The target is a MobA/MobL family protein from Pseudomonadota, possibly a single domain of it, and the binder is a nanobody.

Target sequence: MAIYHLTAKTGSRNGGQSAKAKADYIQREGRYSRDRDEVLHTQSGHLPKWAERPADYWDVADLYERANGRLFKEVEFALPVELTLDQQRELVDEFARHLTEGERLPYTLAIHAGDGENPHCHLMISERKNDGIERPADQWFKRYNAKQPERGGAQKSESLKPKA

Starting nanobody: EVQLVESGGGVVQPGGSLRLSCAASGFTLSDNYMEWVRQAPGKGPEWVSSITRPSSATLYADSVKGRFTISRDNSKNTLYLQMNSLRPEDTALYYCARGFFIPESAFGGAYEYSSQGTLVTVSS

Modelled complex:
């Protein structure tokens, strides 16, 4: 594939991770605003209406996901230097849609300039499907209710697991 | 139904040229990210080239840069790979695919839609 050096991993609170901290880190916000490579682009999609900013979604994930629950899937990859920034944004948008569009998985991504290396994309993907049912923030990360979906949390996806 | 049918493979001497074609049906080729992939005998799939949908930006593996050219003809809904200065290590089954090839180490590795493949043999 045109993107390369791709790594993927799962963030969880049992692993000592914070979704808010990772989102701030990749967007160079909060305590990371001056510590990292220049951010060339940020983008989010499929966020529920209660998440007016991407940080709102990841804050709520940290607050309400179960201690042993998966918080996010992180994908990191290098971008071709022969592409312009506009073409790099186009490529990451297409890749993010490829991974998230089918189940409308909330995501946040950023392109970093790279410190003497190729530009990199960091992509955070929620495993909670945005099925279009309006749920308040304090409900979104509850267990899914298959009999009455509007009363439970958003259903977790299985689509980001390795296929045989 | 979605179909991808490639042609243009064959036997050629080192330094020779071939043009592969991939005819698409069931979808508009120019609305999709498209790739050429090759698989040498006994080896895993190797990404060769890609073309993006909005800007028609083209990308190539280091091993083929300057020798191969990806293109498309939207009026014929057909993808092409022009292969010049062919080498014995280019010997493989070549196929076109819609979407992204993602390594198994990250996620599953298979394309949702790909062609059957056309054999290119480069030998003296």
């Amino acid at each position: 594939m045109a993107i390369y050096h791709l790594t993927a991993k799962t963030g969880s609170r049992n692993g000592g991770q914070s979704a808010k901290a990772k989102a701030d880190y990749i967007q160079r916000e909060g305590r990371y605003s001056r510590d990292r490579d220049e951010v060339l682009h940020t983008q989010s999609g499929h966020l529920p209406k209660w998440a007016e900013r991407p940080a709102d979604y990841w804050d709520v994930a940290d607050l309400y996901e179960r201690a042993n629950g998966r918080l996010f899937k992180e994908v990191e990859f290098a971008l071709p230097v022969e592409l312009t920034l506009d073409q790099q944004r186009e490529l990451v948008d297409e890749f993010a849609r490829h991974l998230t569009e089918g189940e409308r998985l909330p995501y946040t991504l950023a392109i970093h300039a790279g410190d003497g290396e190729n530009p990199h994309c960091h992509l955070m993907i929620s495993e909670r499907k945005n099925d279009g049912i309006e749920r308040p923030a304090d409900q979104w990360f509850k267990r899914y209710n298959a009999k009455q979906p509007e009363r439970g949390g958003a259903q977790k996806s299985e689509s980001l697991k390795p296929k045989a | 139904e979605v179909q991808l049918v490639e042609s243009g493979g064959g036997v050629v001497q080192p330094g020779g040229s071939l043009r592969l074609s991939c005819a698409a049906s069931g979808f508009t080729l120019s609305d999709n990210y498209m790739e050429w992939v090759r698989q040498a005998p006994g080896k895993g799939p190797e990404w060769v080239s890609s073309i993006t949908r909005p800007s028609s930006a083209t990308l190539y593996a280091d091993s083929v840069k300057g020798r191969f050219t990806i293109s498309r003809d939207n009026s014929k809904n057909t993808l092409y790979l022009q292969m010049n200065s062919l080498r014995p290590e280019d010997t493989a089954l070549y196929y076109c695919a819609r979407g992204f090839f993602i390594p198994e180490s990250a996620f599953g590795g298979a394309y949702e839609y790909s062609s059957q493949g056309t054999l290119v043999t480069v030998s003296s």

The target's site combines a helix bearing acidic Glu90 and Glu94 beside hydrophobic Leu91, Phe95 and Leu99 with nonpolar strand and loop residues, including Leu6, Ala8, Val75 and Leu160. All structures and outcomes here are computed predictions, not measurements. Mutations are always in the binder, and numbering runs sequentially along each chain, not by an antibody scheme.

## Step 1: position 106

Problem: What does isoleucine in place of Ala106 do?

Solution: It is predicted to be neutral. Alanine grazes target Leu6, Ala8 and Pro162, while isoleucine rests against Leu6 alone. The starting design stays.

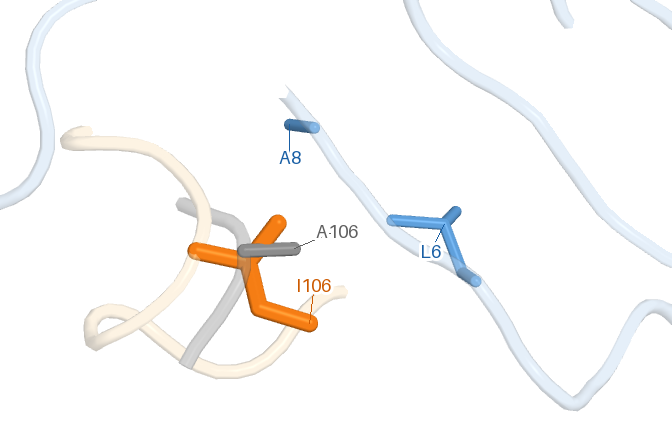
Isoleucine (orange) in place of Ala106 (gray), with target Leu6 and Ala8 (blue). Here and below, any dashes link polar atoms that lie close in one sampled model; only those that persist from model to model count as bonds in the text.

## Step 2: positions 55 and 59

Problem: How does the design fare with threonine in place of Ser55 and isoleucine in place of Leu59?

Solution: Predicted affinity is lower. Threonine keeps the hydrogen bond to target Glu90. Isoleucine retains target Ala2, Pro80 and Leu83 but loses Glu82, while binder Phe100 gains target Ile3. Isoleucine's branching may fit less well, though neither mutation is tested alone.

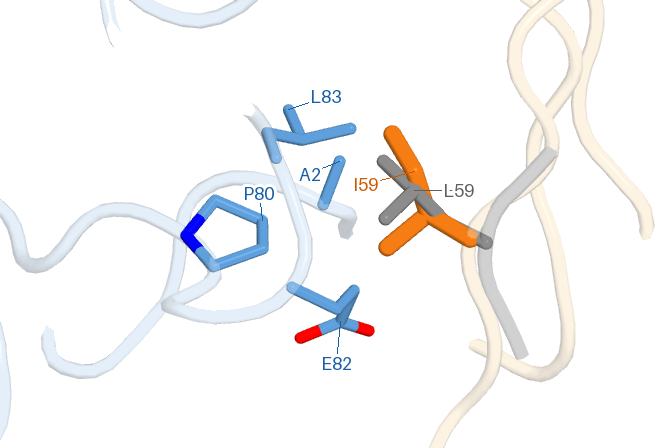
Isoleucine in place of Leu59, with target Ala2, Pro80, Glu82 and Leu83.

## Step 3: position 55

Problem: What follows from tyrosine in place of Ser55?

Solution: Predicted affinity is about the same. The hydrogen bond to target Glu90 gives way to packing against Gln87 and Glu90, apparently an even trade.

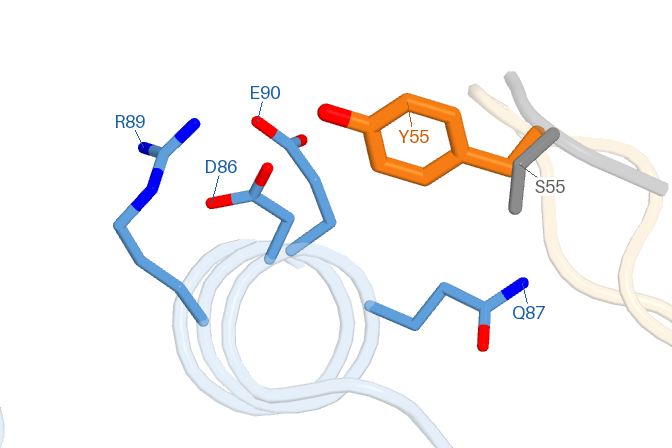
Tyrosine in place of Ser55, with target Gln87 and Glu90.

## Step 4: position 52

Problem: How does asparagine in place of Thr52 compare?

Solution: Little change in affinity is expected. Threonine only brushes target Glu90, and asparagine, also polar, makes similarly faint contact with Gln87 and Glu90.

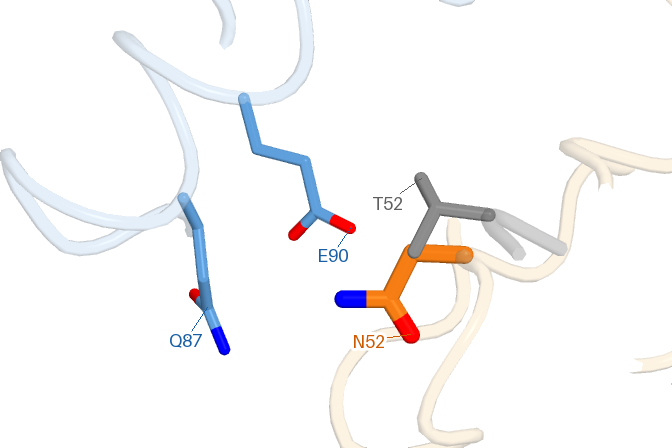
Asparagine in place of Thr52, with target Gln87 and Glu90.

## Step 5: position 33

Problem: What is the effect of tryptophan in place of Tyr33?

Solution: The mutation is predicted to be neutral. Both rings lie against target Leu91 and Glu94. Tryptophan also reaches target Ala2, but binder Leu59 loses that contact, perhaps cancelling any benefit.

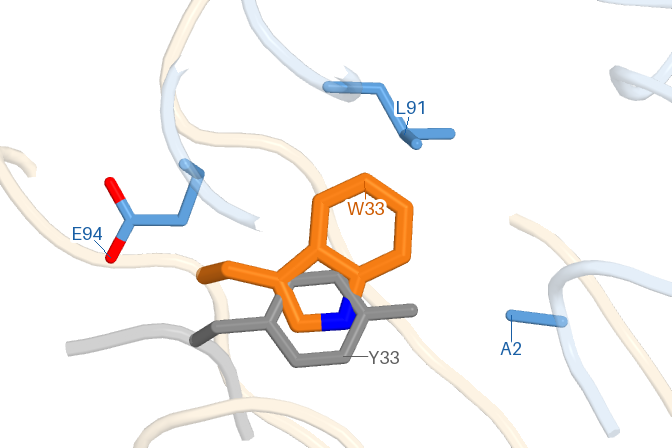
Tryptophan in place of Tyr33, with target Ala2, Leu91 and Glu94.

## Step 6: position 57

Problem: What does arginine in place of Ala57 do?

Solution: It is expected to reduce affinity. Alanine lightly touches target Leu83 and Gln87. The arginine variant cannot be placed reliably, so crowding by the long, charged side chain is only a guess.

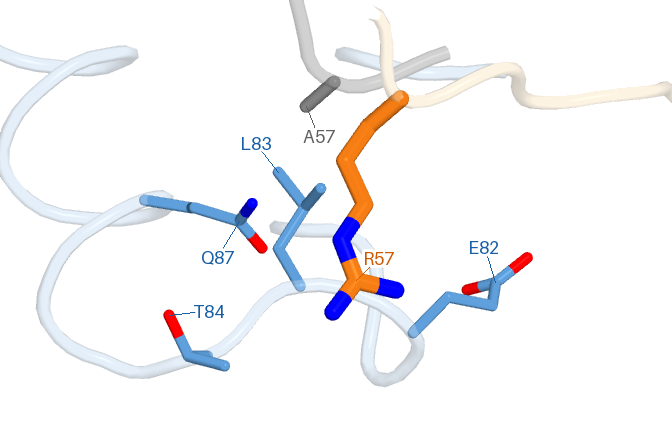
Arginine in place of Ala57, with target Leu83 and Gln87.

## Step 7: positions 33 and 50

Problem: What happens with leucine in place of Tyr33 and arginine in place of Ser50?

Solution: This is a far poorer predicted binder. Tyrosine had covered target Leu91 and Glu94, with serine just reaching Ala2; now the binding geometry is uncertain. The missing ring, arginine's bulk or both could be responsible.

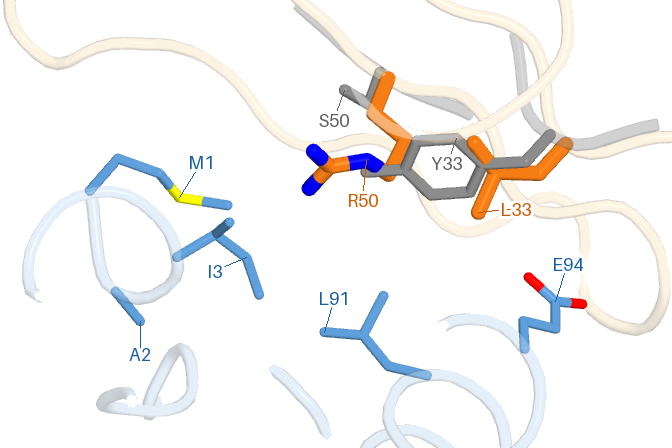
Leucine in place of Tyr33 and arginine in place of Ser50, with target Ala2, Leu91 and Glu94.

## Step 8: position 59

Problem: How does serine in place of Leu59 fare?

Solution: The predicted loss is large. Leucine nestles among target Ala2, Pro80, Glu82 and Leu83, whereas serine yields no dependable model of the complex. It is probably too small and polar for this mostly nonpolar patch.

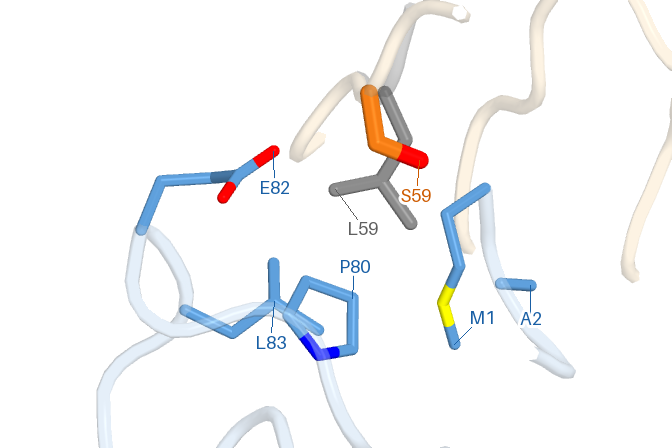
Serine in place of Leu59, with target Ala2, Pro80, Glu82 and Leu83.

## Step 9: position 55

Problem: What comes of phenylalanine in place of Ser55?

Solution: Predicted affinity hardly moves. The ring exchanges serine's hydrogen bond for packing against target Asp86, Gln87 and Glu90, and binder Arg53 gains a backbone hydrogen bond to target Glu94. As with tyrosine, the changes seem to balance.

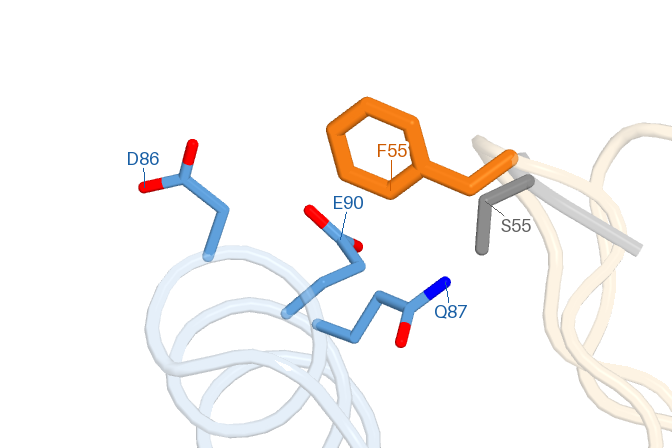
Phenylalanine in place of Ser55, with target Asp86, Gln87 and Glu90.

## Step 10: positions 55 and 59

Problem: What do arginine in place of Ser55 and phenylalanine in place of Leu59 do together?

Solution: The pair is predicted to be deleterious. Arginine merely skims target Glu90, forfeiting serine's hydrogen bond, and phenylalanine keeps target Ala2 and Leu83 but loses Pro80 and Glu82. New hydrogen bonds from binder Thr52 and Arg53 to the helix apparently cannot compensate. Either mutation could be at fault.

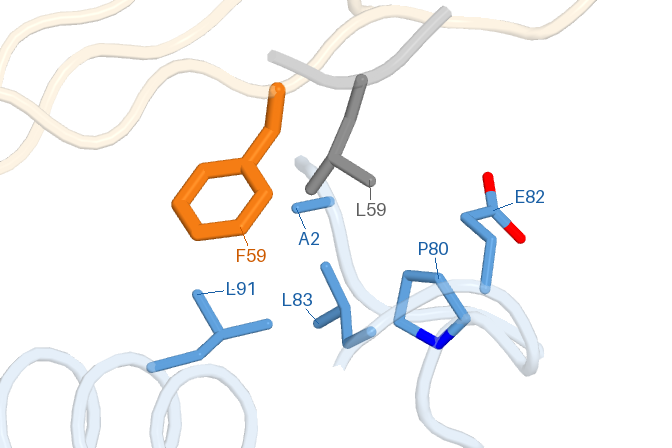
Phenylalanine in place of Leu59, with target Ala2, Pro80, Glu82 and Leu83.

## Step 11: position 54

Problem: How does lysine in place of Pro54 compare?

Solution: The variant is a better predicted binder and becomes the best design so far. Lysine keeps proline's contact with target Glu90 and adds a backbone hydrogen bond to it, plausibly using the amide hydrogen that proline lacks. Binder Thr52 and Arg53 gain hydrogen bonds to target Glu90 and Glu94 respectively, although binder Tyr33 and Leu59 shed some packing.

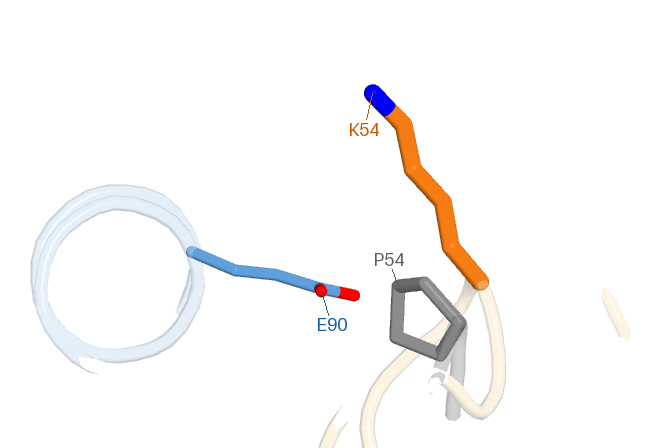
Lysine in place of Pro54, with target Glu90.

## Step 12: position 33

Problem: What follows from asparagine in place of Tyr33?

Solution: Predicted affinity is far lower. Tyrosine leans on target Glu94, while the asparagine variant has no trustworthy placement. The position seems to need a broad aromatic surface.

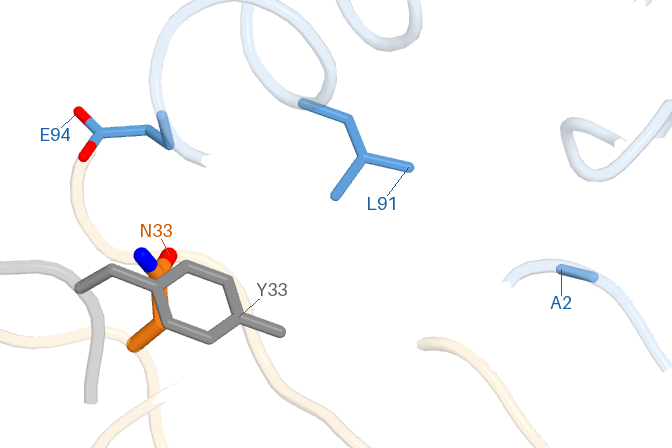
Asparagine in place of Tyr33, with target Ala2, Leu91 and Glu94.

## Step 13: position 106

Problem: What is the effect of proline in place of Ala106?

Solution: It is expected to enhance affinity and is carried forward. Alanine's faint contacts with target Leu6 and Ala8 become firm packing. The compact ring may fit both where isoleucine engaged only Leu6, and it may also stiffen the binder's loop.

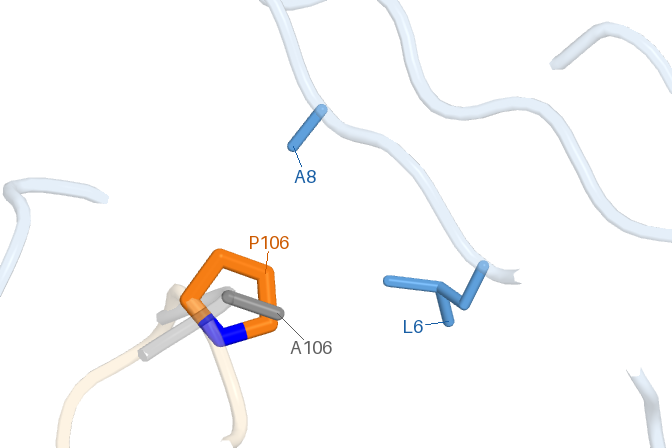
Proline in place of Ala106, with target Leu6 and Ala8.

## Step 14: positions 31 and 106

Problem: What happens with glutamate in place of Asp31 and tyrosine in place of Pro106?

Solution: The result is a predicted loss. Aspartate grazes target Arg97, while glutamate finds no lasting partner. Tyrosine lies against target Leu6 and hydrogen-bonds to its backbone but gives up Ala8. Losing proline's fit may matter, though the two effects cannot be separated.

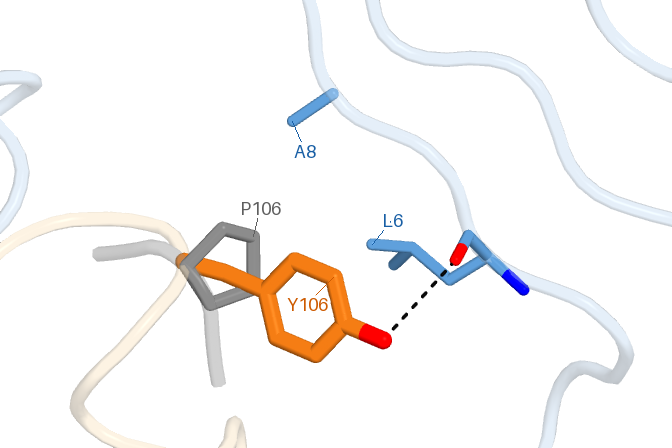
Tyrosine in place of Pro106, with target Leu6 and Ala8.

## Step 15: positions 57 and 107

Problem: How do leucine in place of Ala57 and tryptophan in place of Phe107 fare?

Solution: Together they are predicted to be beneficial, and both are kept. Leucine, like alanine, meets target Gln87. Tryptophan preserves the packing with target Ala8, Val75, Leu99 and Leu160 and adds a hydrogen bond to Leu160's backbone, which phenylalanine's ring cannot donate. Binder Pro106 gains a backbone hydrogen bond with target Lys163, while binder Lys54 and Ser56 lose theirs to the helix. Neither mutation can be credited alone.

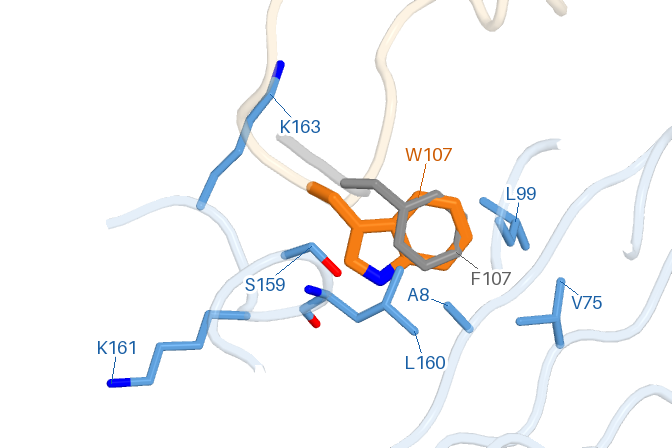
Tryptophan in place of Phe107, with target Ala8, Val75, Leu99 and Leu160.

## Step 16: position 52

Problem: What does leucine in place of Thr52 do?

Solution: It is expected to reduce affinity sharply. Threonine by now hydrogen-bonds to target Glu90 and sits against Glu90 and Glu94. Leucine contacts target Glu90 and Leu91 but cannot form that bond. Binder Arg53 and Ser56 also lose hydrogen bonds to the helix, and new ones from binder Lys54 and Ser55 seem insufficient replacements.

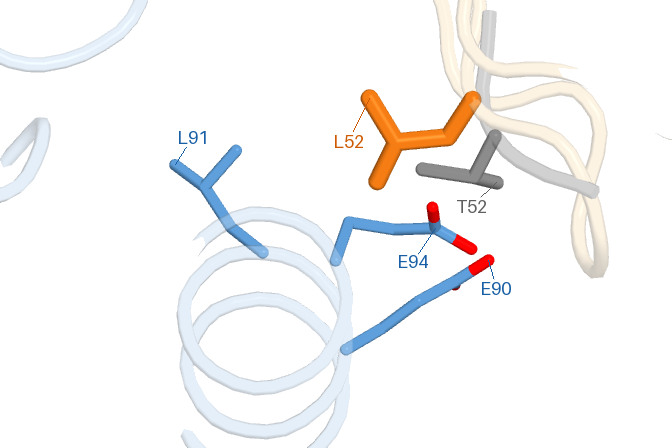
Leucine in place of Thr52, with target Glu90, Leu91 and Glu94.

## Step 17: position 54

Problem: What comes of tyrosine in place of Lys54?

Solution: A large predicted loss follows. Lysine now only brushes target Glu90, and tyrosine holds no stable contact, so local contacts explain little. Binder Pro103 loses target Met1 and binder Pro106 loses its bond with target Lys163, suggesting a wider shift.

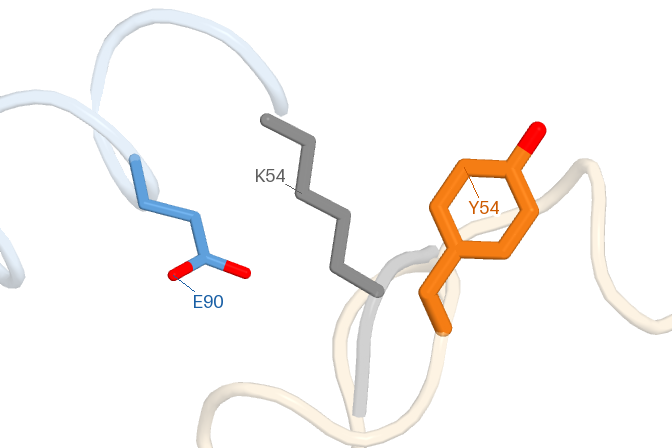
Tyrosine in place of Lys54, with target Glu90.

## Step 18: position 33

Problem: How does tryptophan in place of Tyr33 fare in the best design so far?

Solution: Predicted affinity is lower. Tryptophan keeps target Glu94 and adds Ala2 and Leu91, but binder Leu59 and Phe100 both lose target Leu91. Neutral in step 5, the larger ring may here displace useful neighbours.

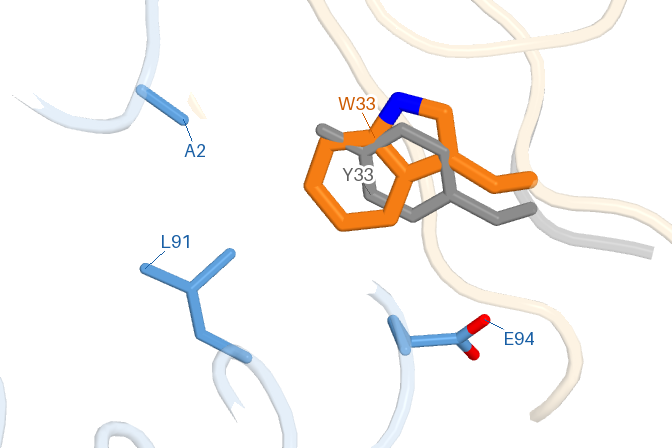
Tryptophan in place of Tyr33, with target Ala2, Leu91 and Glu94.

## What the predictions favor

The best design overall comes from step 15. It carries Lys54, Leu57, Pro106 and Trp107 and is a far better predicted binder than the start, with a confidently modelled interface.

Final nanobody: EVQLVESGGGVVQPGGSLRLSCAASGFTLSDNYMEWVRQAPGKGPEWVSSITRKSSLTLYADSVKGRFTISRDNSKNTLYLQMNSLRPEDTALYYCARGFFIPESPWGGAYEYSSQGTLVTVSS

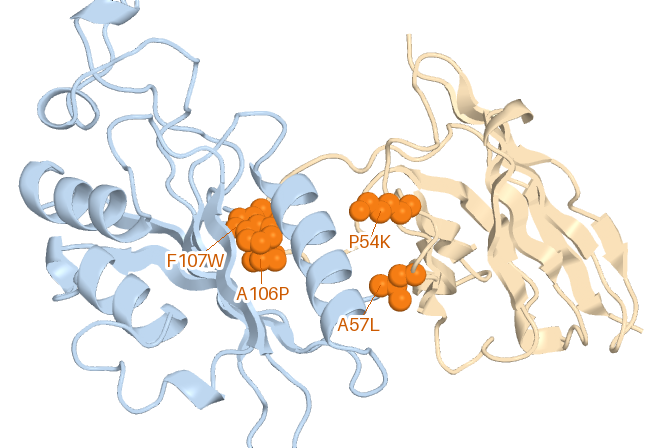
The final complex, with the target pale blue, the binder pale orange and side chains that differ from the start as orange spheres.

Along the target's acidic helix, the predictions favor polar partners: binder Thr52 and Ser56 hydrogen-bond to target Glu90, and binder Arg53 forms salt bridges with target Asp93 and Glu94. Nearby, binder position 54 does better with lysine than with proline or tyrosine, while 55 tolerates aromatic rings, at least in the starting design.

For packing on that helix, they favor binder Tyr33 and Leu59, alongside the unvaried Phe100. At the hydrophobic patch around target Ala8, they favor compact Pro106 and a large aromatic at binder position 107, where tryptophan, tested only with Leu57, also donates a hydrogen bond.

In the binder, the predictions argue against removing the ring at 33, serine at 59, leucine at 52, tyrosine at 54 and arginine at 57. Added bulk also calls for caution when it costs neighbouring residues their contacts.